User: What surface does this minibinder cover on its target, a MarR family transcriptional regulator from Pseudomonadota?

Target: MTYRLWYAQLDLFDTARRYLALLSHWKGEPPNRDRLFVSDFYFVNPSLLHLTHMSADVRRTFTALRIPKPDETFIQYPSPPILYTKMGGIQTLALHNLVGKGLVELEPVNRDRYGLSEHGRDLVSQLGYQLVLPGEEEILNFLVTDYVAIGQGKGGLRSMTGLRRIGT

Starting binder: MSLSDMSKEQRRRYYRRLRAAGIDKKEIDSLEKEGDHNPAALEFFRKVDSIIDEMYRTGLTMREVLEKRAREGR

Computed backbone of the complex, before any changes:
């Protein structure tokens, strides 16, 4: 896919950076692929979190971030499932690049969960200060601390977010 | 970050890791692109690639290369 305009959502290097930021700050069990990709979607499109289902406690925390609702009068984004589908190739490539570089690995016991390798942890230990851009700190912490509870029960992430890959 | 910048040995290890993770090599090849990128992210991954290249050239671990560079102001 060739683009004439830059979008962070479709930027391979920015996506790989965001994955290292997410994984290095992740609380609890490492994410599976779908959790990582959904979390990245909201990391780069935080206003779209307003459209998801949350428990009362999670929503209170999210509301305190004061993230604006999607602007209906200025720019119309593609629907969330369409945008998520457009991101899928880049998300896959970024994840595979990090695995191929030896910075991210599948867990030995839970082979569907991704975490930092020893090399990835060493890298982040020294260079991690470059991973979180200005203005990203609060949304990043929300996603890896509070939002991880969303979709753990019945219905899963798809039910709570409405995200799916269209045309698959 | 481009696969074309990797030596034969680096590329072999790269795909070995993908295979060990169960990832299909064919799909990764089809997604390589050029275009505008966040300059900070691009610079960060160029530095990462340089560090990994030094690991292979020297036989040092990631930690050892990072500590060496920190002492040298790099």
């Amino acid at each position: 896919m060739t683009y004439r305009l830059w979008y962070a959502q479709l930027d391979l290097f920015d996506t790989a950076r965001r994955y290292l930021a997410l994984l290095s700050h992740w609380k609890g069990e490492p994410p599976n692929r779908d959790r990582l990709f959904v979390s990245d979607f909201y990391f780069v499109n935080p206003s779209l979190l307003h459209l998801t289902h949350m428990s009362a406690d999670v929503r209170r925390t999210f509301t305190a971030l004061r993230i604006p609702k999607p602007d209906e009068t200025f720019i119309q984004y593609p629907s969330p499932p369409i945008l998520y589908t457009k991101m899928g190739g880049i998300q896959t490539l970024a994840l595979h690049n990090l695995v191929g570089k030896g910075l991210v690995e599948l867990e030995p016991v839970n082979r569907d969960r991704y975490g930092l390798s020893e090399h990835g942890r060493d890298l982040v230990s020294q260079l991690g200060y470059q991973l979180v851009l200005p203005g990203e700190e609060e949304i990043l912490n929300f996603l890896v601390t509070d939002y991880v509870a969303i979709g753990q029960g019945k219905g899963g992430l798809r039910s709570m977010t409405g995200l799916r890959r269209i045309g698959t | 970050m481009s696969l074309s910048d990797m030596s034969k040995e680096q590329r072999r290890r790269y795909y070995r890791r993908l295979r060990a993770a169960g990832i299909d090599k064919k799909e990764i090849d089809s997604l390589e692109k050029e275009g505008d990128h966040n300059p900070a992210a691009l610079e960060f991954f160029r530095k990462v690639d340089s560090i990994i290249d030094e690991m292979y050239r020297t036989g040092l671990t990631m930690r050892e290369v990072l500590e060496k560079r920190a002492r040298e102001g790099r």

Model: It covers a mostly helical surface. Binder helices 1 and 2 lie along target L93 through G102, helix 3 crosses target F13 and L20, and helix 4 meets target H119 through L127. The structures are computed, and each outcome is inferred from a model's assessment of the interface, not from measurement.

User: What happens with Y14L, R17Y and A21Y in the binder?

Model: The result is a large predicted loss. In the starting design, our baseline, binder Y14 hydrogen-bonds to target N97, and binder R17 to the backbone of target G100. The new design cannot be placed reliably. Removing both helix 1 bonds may be the cause, but the substitutions cannot be judged separately.

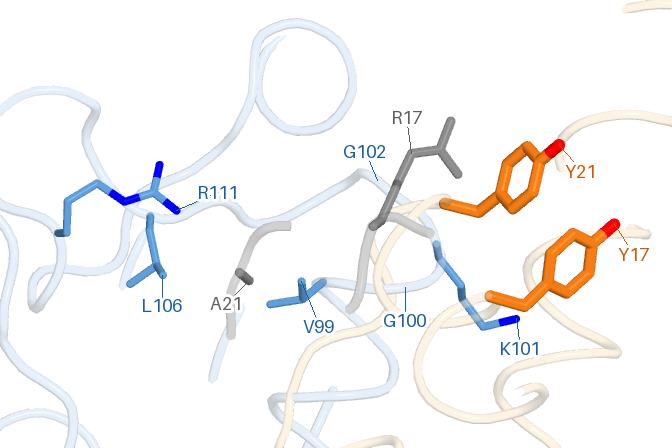
R17Y and A21Y overlaid on the earlier pose near target V99, G100 and L106, with old side chains gray, new ones orange and target residues blue. Each close-up shows one of several predicted models, with close polar atoms joined by dashes; a bond that most other predictions lack is treated as absent in the text.

User: What about L31I, A41R and M62L?

Model: The prediction is essentially unchanged, so the baseline stays. Binder I31 keeps target L93, binder L62 adds target L123, and binder R41 forms a salt bridge with target D14. However, that arginine sits near positively charged target R17, and binder N38 loses its hydrogen bond to target D14, so the effects may cancel.

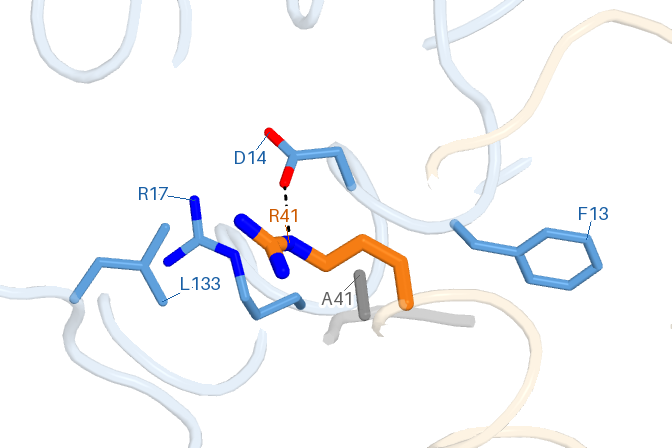
A41R among target F13, D14, R17 and L133.

User: And A21V with A40R?

Model: This pair brings a predicted gain and becomes the baseline. In helix 1, valine packs against target V99 and L106, which alanine only grazes. In helix 3, arginine turns an idle position into a salt bridge with target D11 and packing on target F13. Either could help, and the pose also shifts.

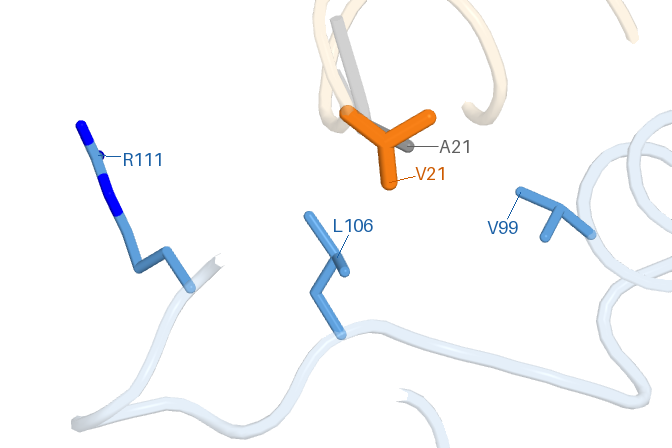
A21V beside target V99, L106 and R111.

User: How do R16K, A20E and L31I fare?

Model: They give a large predicted loss. Binder positions 16 and 20 have no stable contact before or after, while position 31 trades target T92 and H96 for L93. The binder moves, and its N38 loses a hydrogen bond to target D11. The contacts do not single out a cause.

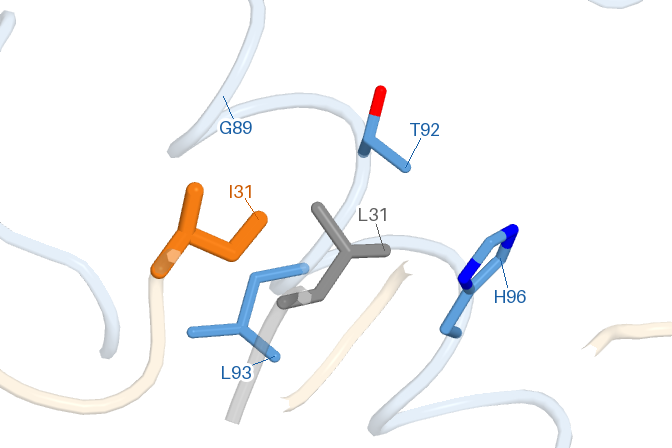
L31I with target G89, T92, L93 and H96.

User: What do G35I and D53N do?

Model: A predicted loss follows. Binder G35 brushes target L93, whereas isoleucine finds no lasting partner, and position 53 has none either way. Elsewhere, binder R17 and L31 swap some packing partners, which offers little explanation.

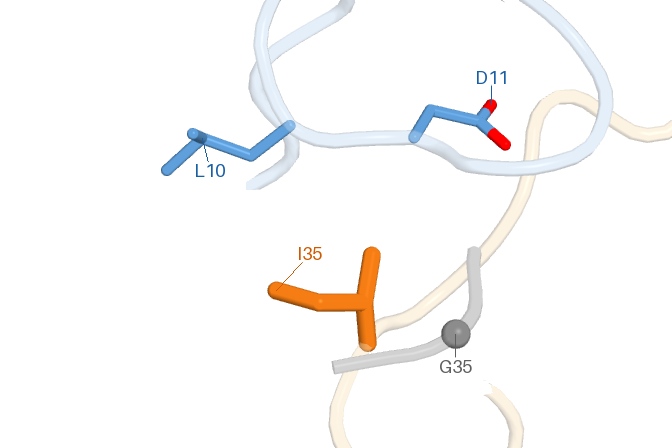
G35I near target L10 and D11, with the old binder overlaid on the new pose.

User: Suppose the substitutions are L3F, D36N and M62I?

Model: That design shows a predicted loss. Binder D36 has a salt bridge with target R4 and packs against target L12; neutral asparagine keeps neither, and the pose changes. This may outweigh binder I62 reaching target L123. Binder position 3 stays off the interface.

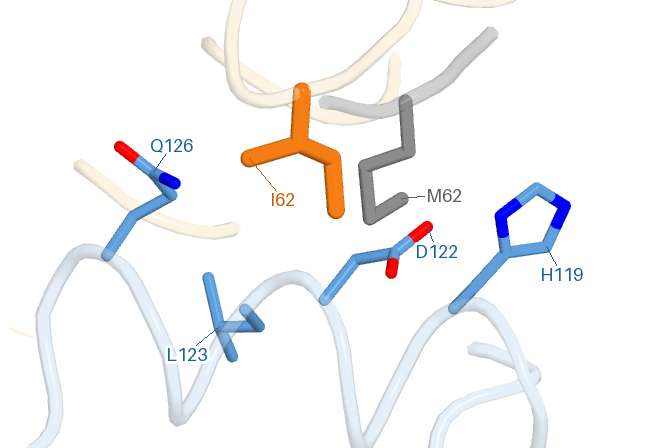
M62I against target H119, D122, L123 and Q126.

User: What comes of L18M, S30E and G35I?

Model: A predicted gain, and all three enter the baseline. Binder M18 keeps target H96 and G100 but gives up V99. Helix 2 engages more fully: E30 and L31 now pack on target L93, I35 reaches target L12, and binder E27 hydrogen-bonds to target H96. Since G35I also appears in a losing design, its value may depend on its neighbours.

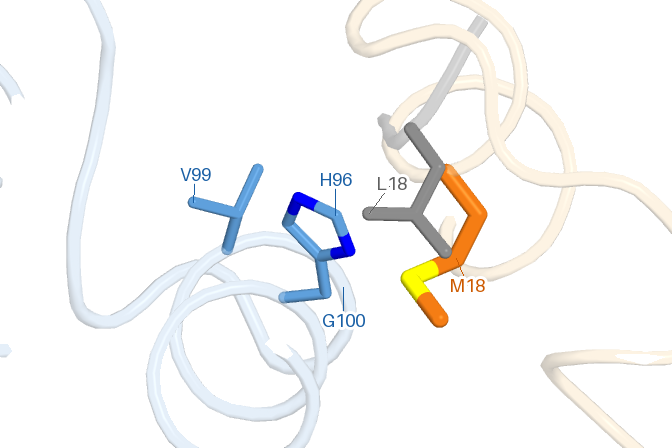
L18M beside target H96, V99 and G100.

User: How about M1Q, E27T and N38M?

Model: The predicted loss is large, with no dependable placement of the binder. Its M1 is peripheral, but its E27 and N38 hydrogen-bond to target H96 and D11, respectively. Threonine is probably too short for the first bond, and a methionine side chain cannot donate the second.

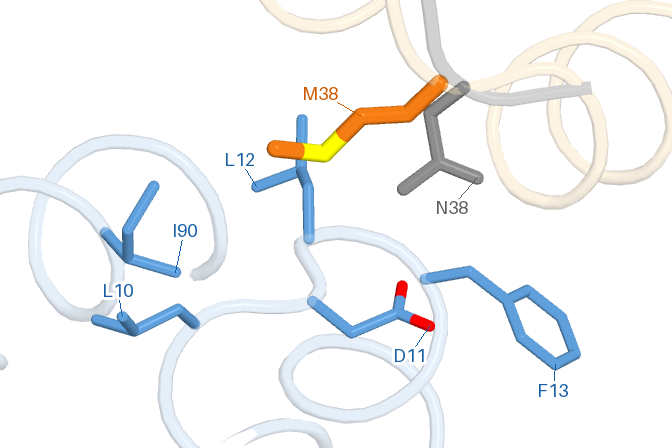
N38M near target D11, L12, F13 and I90.

User: And R17Y with M55S?

Model: These produce a large predicted loss and leave the pose uncertain. In the baseline, binder R17 hydrogen-bonds to the backbone of target G100, and binder M55 rests on target H119. Tyrosine may not reproduce arginine's flexible reach, while serine offers much less packing surface.

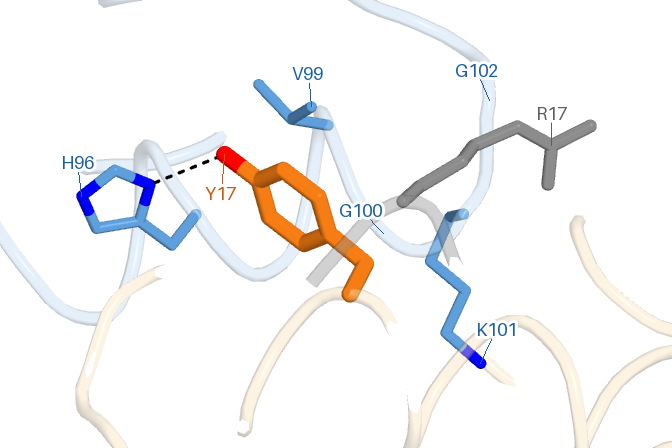
R17Y beside target V99, G100, K101 and G102.

User: What is the effect of E27I, L31M and F44L?

Model: Together they cause a large predicted loss. Binder I27 cannot hydrogen-bond to target H96. Binder M31 leaves target L12 and N97 and picks up I90, while binder L44 loses the phenylalanine's contacts with target F13 and L20. The pose shifts, plausibly because helices 2 and 3 are disturbed at once.

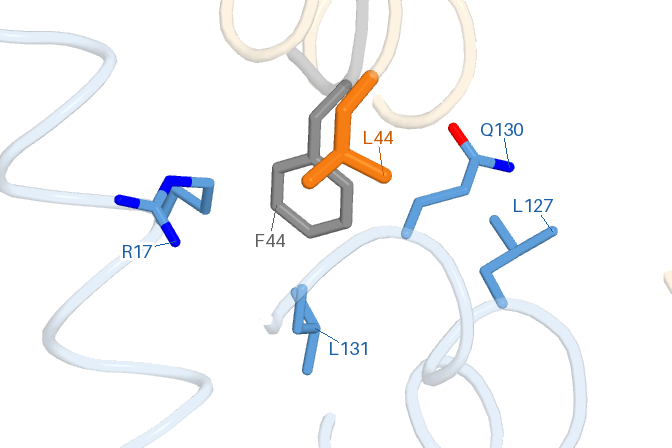
F44L near target R17, L127, Q130 and L131, with the old binder overlaid on the new pose.

User: Where do L31E, A41K and L66R lead?

Model: To a predicted loss, despite new polar contacts. Binder E31 hydrogen-bonds to target H96, and binder position 66 leaves target D122, L123 and Q126 for a salt bridge with target D11. In this rearranged pose, binder Y14 and E27 lose their hydrogen bonds. Charges at these nonpolar packing positions may favor a poorer fit overall.

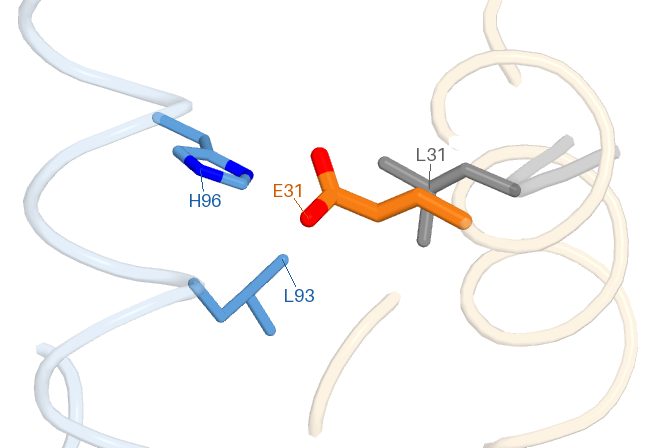
L31E by target L93 and H96, with the old binder overlaid on the new pose.

User: What about M18R, E27G and M62F?

Model: This combination registers a predicted loss. Binder R18 hydrogen-bonds to target H96 but no longer covers G100, and binder G27 has no side chain to engage target L93 or H96. Binder F62 keeps methionine's partners. The new bond apparently does not compensate, and glycine may also loosen helix 2.

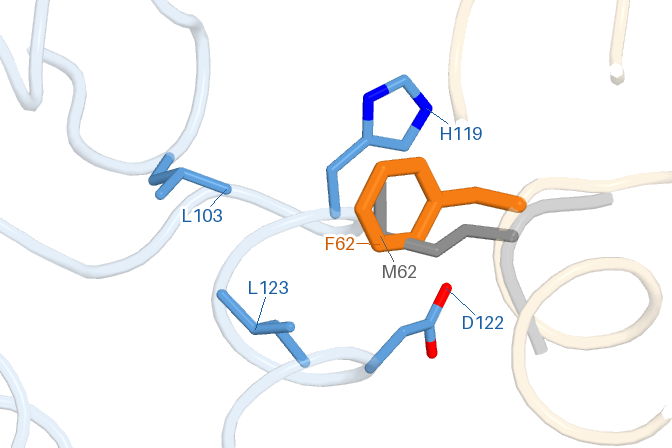
M62F among target L103, H119, D122 and L123.

User: How does M6L with F45L compare?

Model: It comes out as a large predicted loss. Binder M6 only skims target K101, and L6 has no steady partner. Binder F45 packs against target N97, L98 and K101, whereas leucine meets target F13 instead. The binder shifts and helix 1 sheds contacts, suggesting that the aromatic ring helps set the pose.

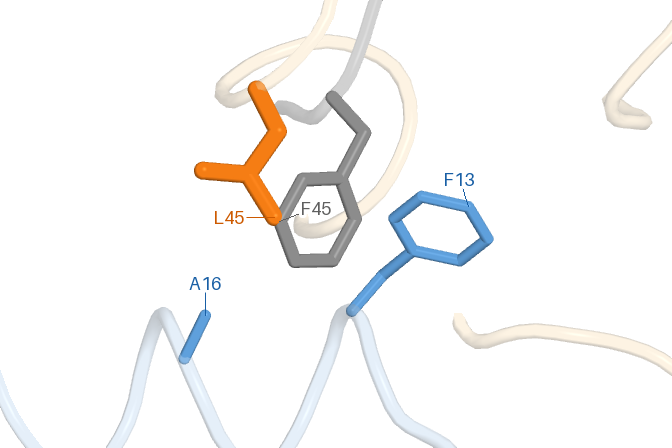
F45L near target F13 and A16, with the old binder overlaid on the new pose.

User: And Q10N, L31I and D53N?

Model: They yield a predicted gain and become the baseline. Binder positions 10 and 53 remain without stable target contacts, and I31 keeps target L93 and N97 while losing L12. The contacts do not explain the improvement. L31I and D53N each occur in losing designs too, so neither is a general remedy.

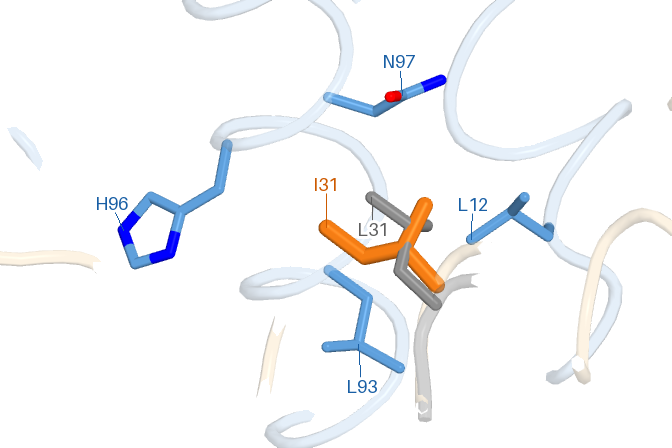
L31I with target L12, L93, H96 and N97.

User: What follows from F45L, V48Y and L66P?

Model: A large predicted loss, with no trustworthy pose. Binder F45 loses the ring that lies on target L98 and K101. Tyrosine adds bulk where binder V48 lightly meets target L103 and L123. Proline removes a leucine resting on target D122 and Q126, and may distort helix 4.

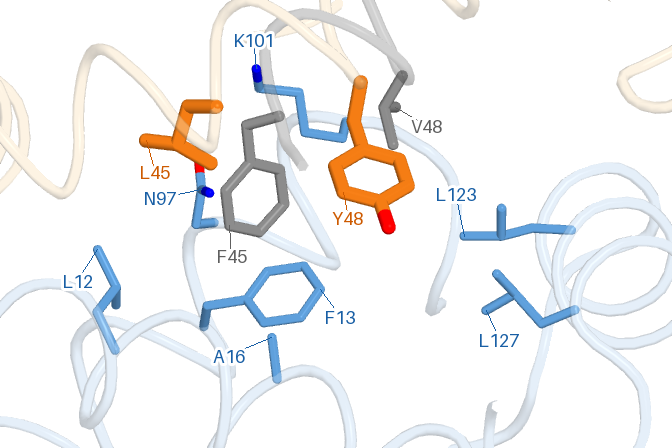
F45L and V48Y near target F13, N97, K101 and L123.

User: How do I23H, F45I and R63K turn out?

Model: Here too the predicted loss is large, and the binder's position is unresolved. The original residues pack, respectively, on target H96, on L98 and K101, and on D122. Every design replacing binder F45 fares much worse, suggesting that aliphatic side chains cannot stand in for its ring, although none changes it alone.

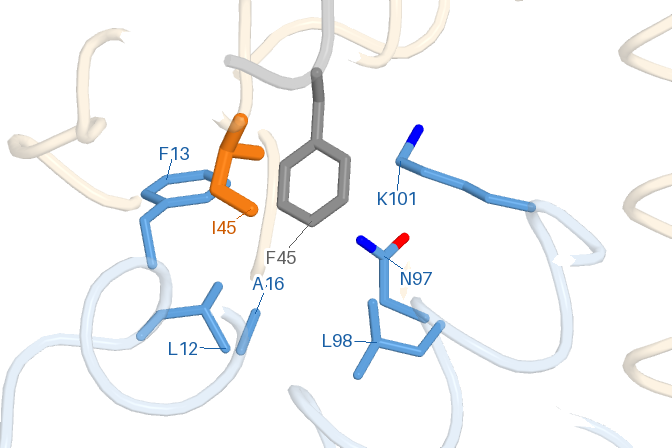
F45I among target F13, N97, L98 and K101.

User: What happens with V21W, I35Y and M62H?

Model: The design takes a large predicted loss. Binder W21 keeps target V99 and L106 and adds E105 and Y114. Binder Y35 keeps target L12 and adds a hydrogen bond to N97, while binder H62 retains target H119 and D122. These contacts do not account for the loss, though the bulkier rings could introduce strain.

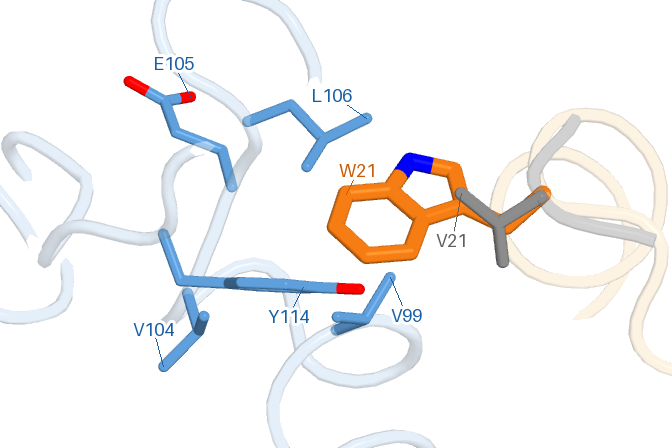
V21W against target V99, E105, L106 and Y114.

User: Which design is best overall?

Model: The one carrying Q10N, L18M, A21V, S30E, L31I, G35I, A40R and D53N. It shows a large predicted gain over the start, with a confidently modelled interface.

Final binder: MSLSDMSKENRRRYYRRMRAVGIDKKEIDEIEKEIDHNPRALEFFRKVDSIINEMYRTGLTMREVLEKRAREGR

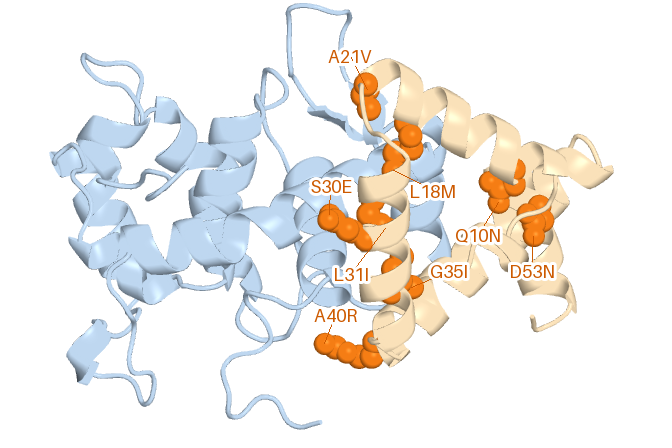
The final complex, with the target pale blue, the binder pale orange and side chains that differ from the start as orange spheres.

User: So what does this target want from a binder?

Model: The predictions favor nonpolar packing held in place by specific polar contacts. On binder helix 1, that means Y14 and R17 hydrogen-bonding to target N97 and the G100 backbone, and a modest hydrophobic side chain at 21 against target V99 and L106. On helix 2, they favor glutamate at 27 for target H96, leucine or isoleucine at 31 for target L93, and, in this setting, isoleucine at 35 for target L12.

Binder N38 and R40 give target D11 a hydrogen bond and an opposite charge. Aromatic binder F44 and F45 cover target F13 and L98, respectively, and binder D49 pairs with target K101. Nonpolar binder M55, M62 and L66 line the target helix from H119 to Q126.

The predictions disfavor designs that shrink those phenylalanines, strip those hydrogen bonds, put charges at binder 31, 41 and 66 together, or load 21 and 35 with large rings. Because the substitutions come in groups, each preference is an inference, and added contacts alone do not ensure a predicted gain.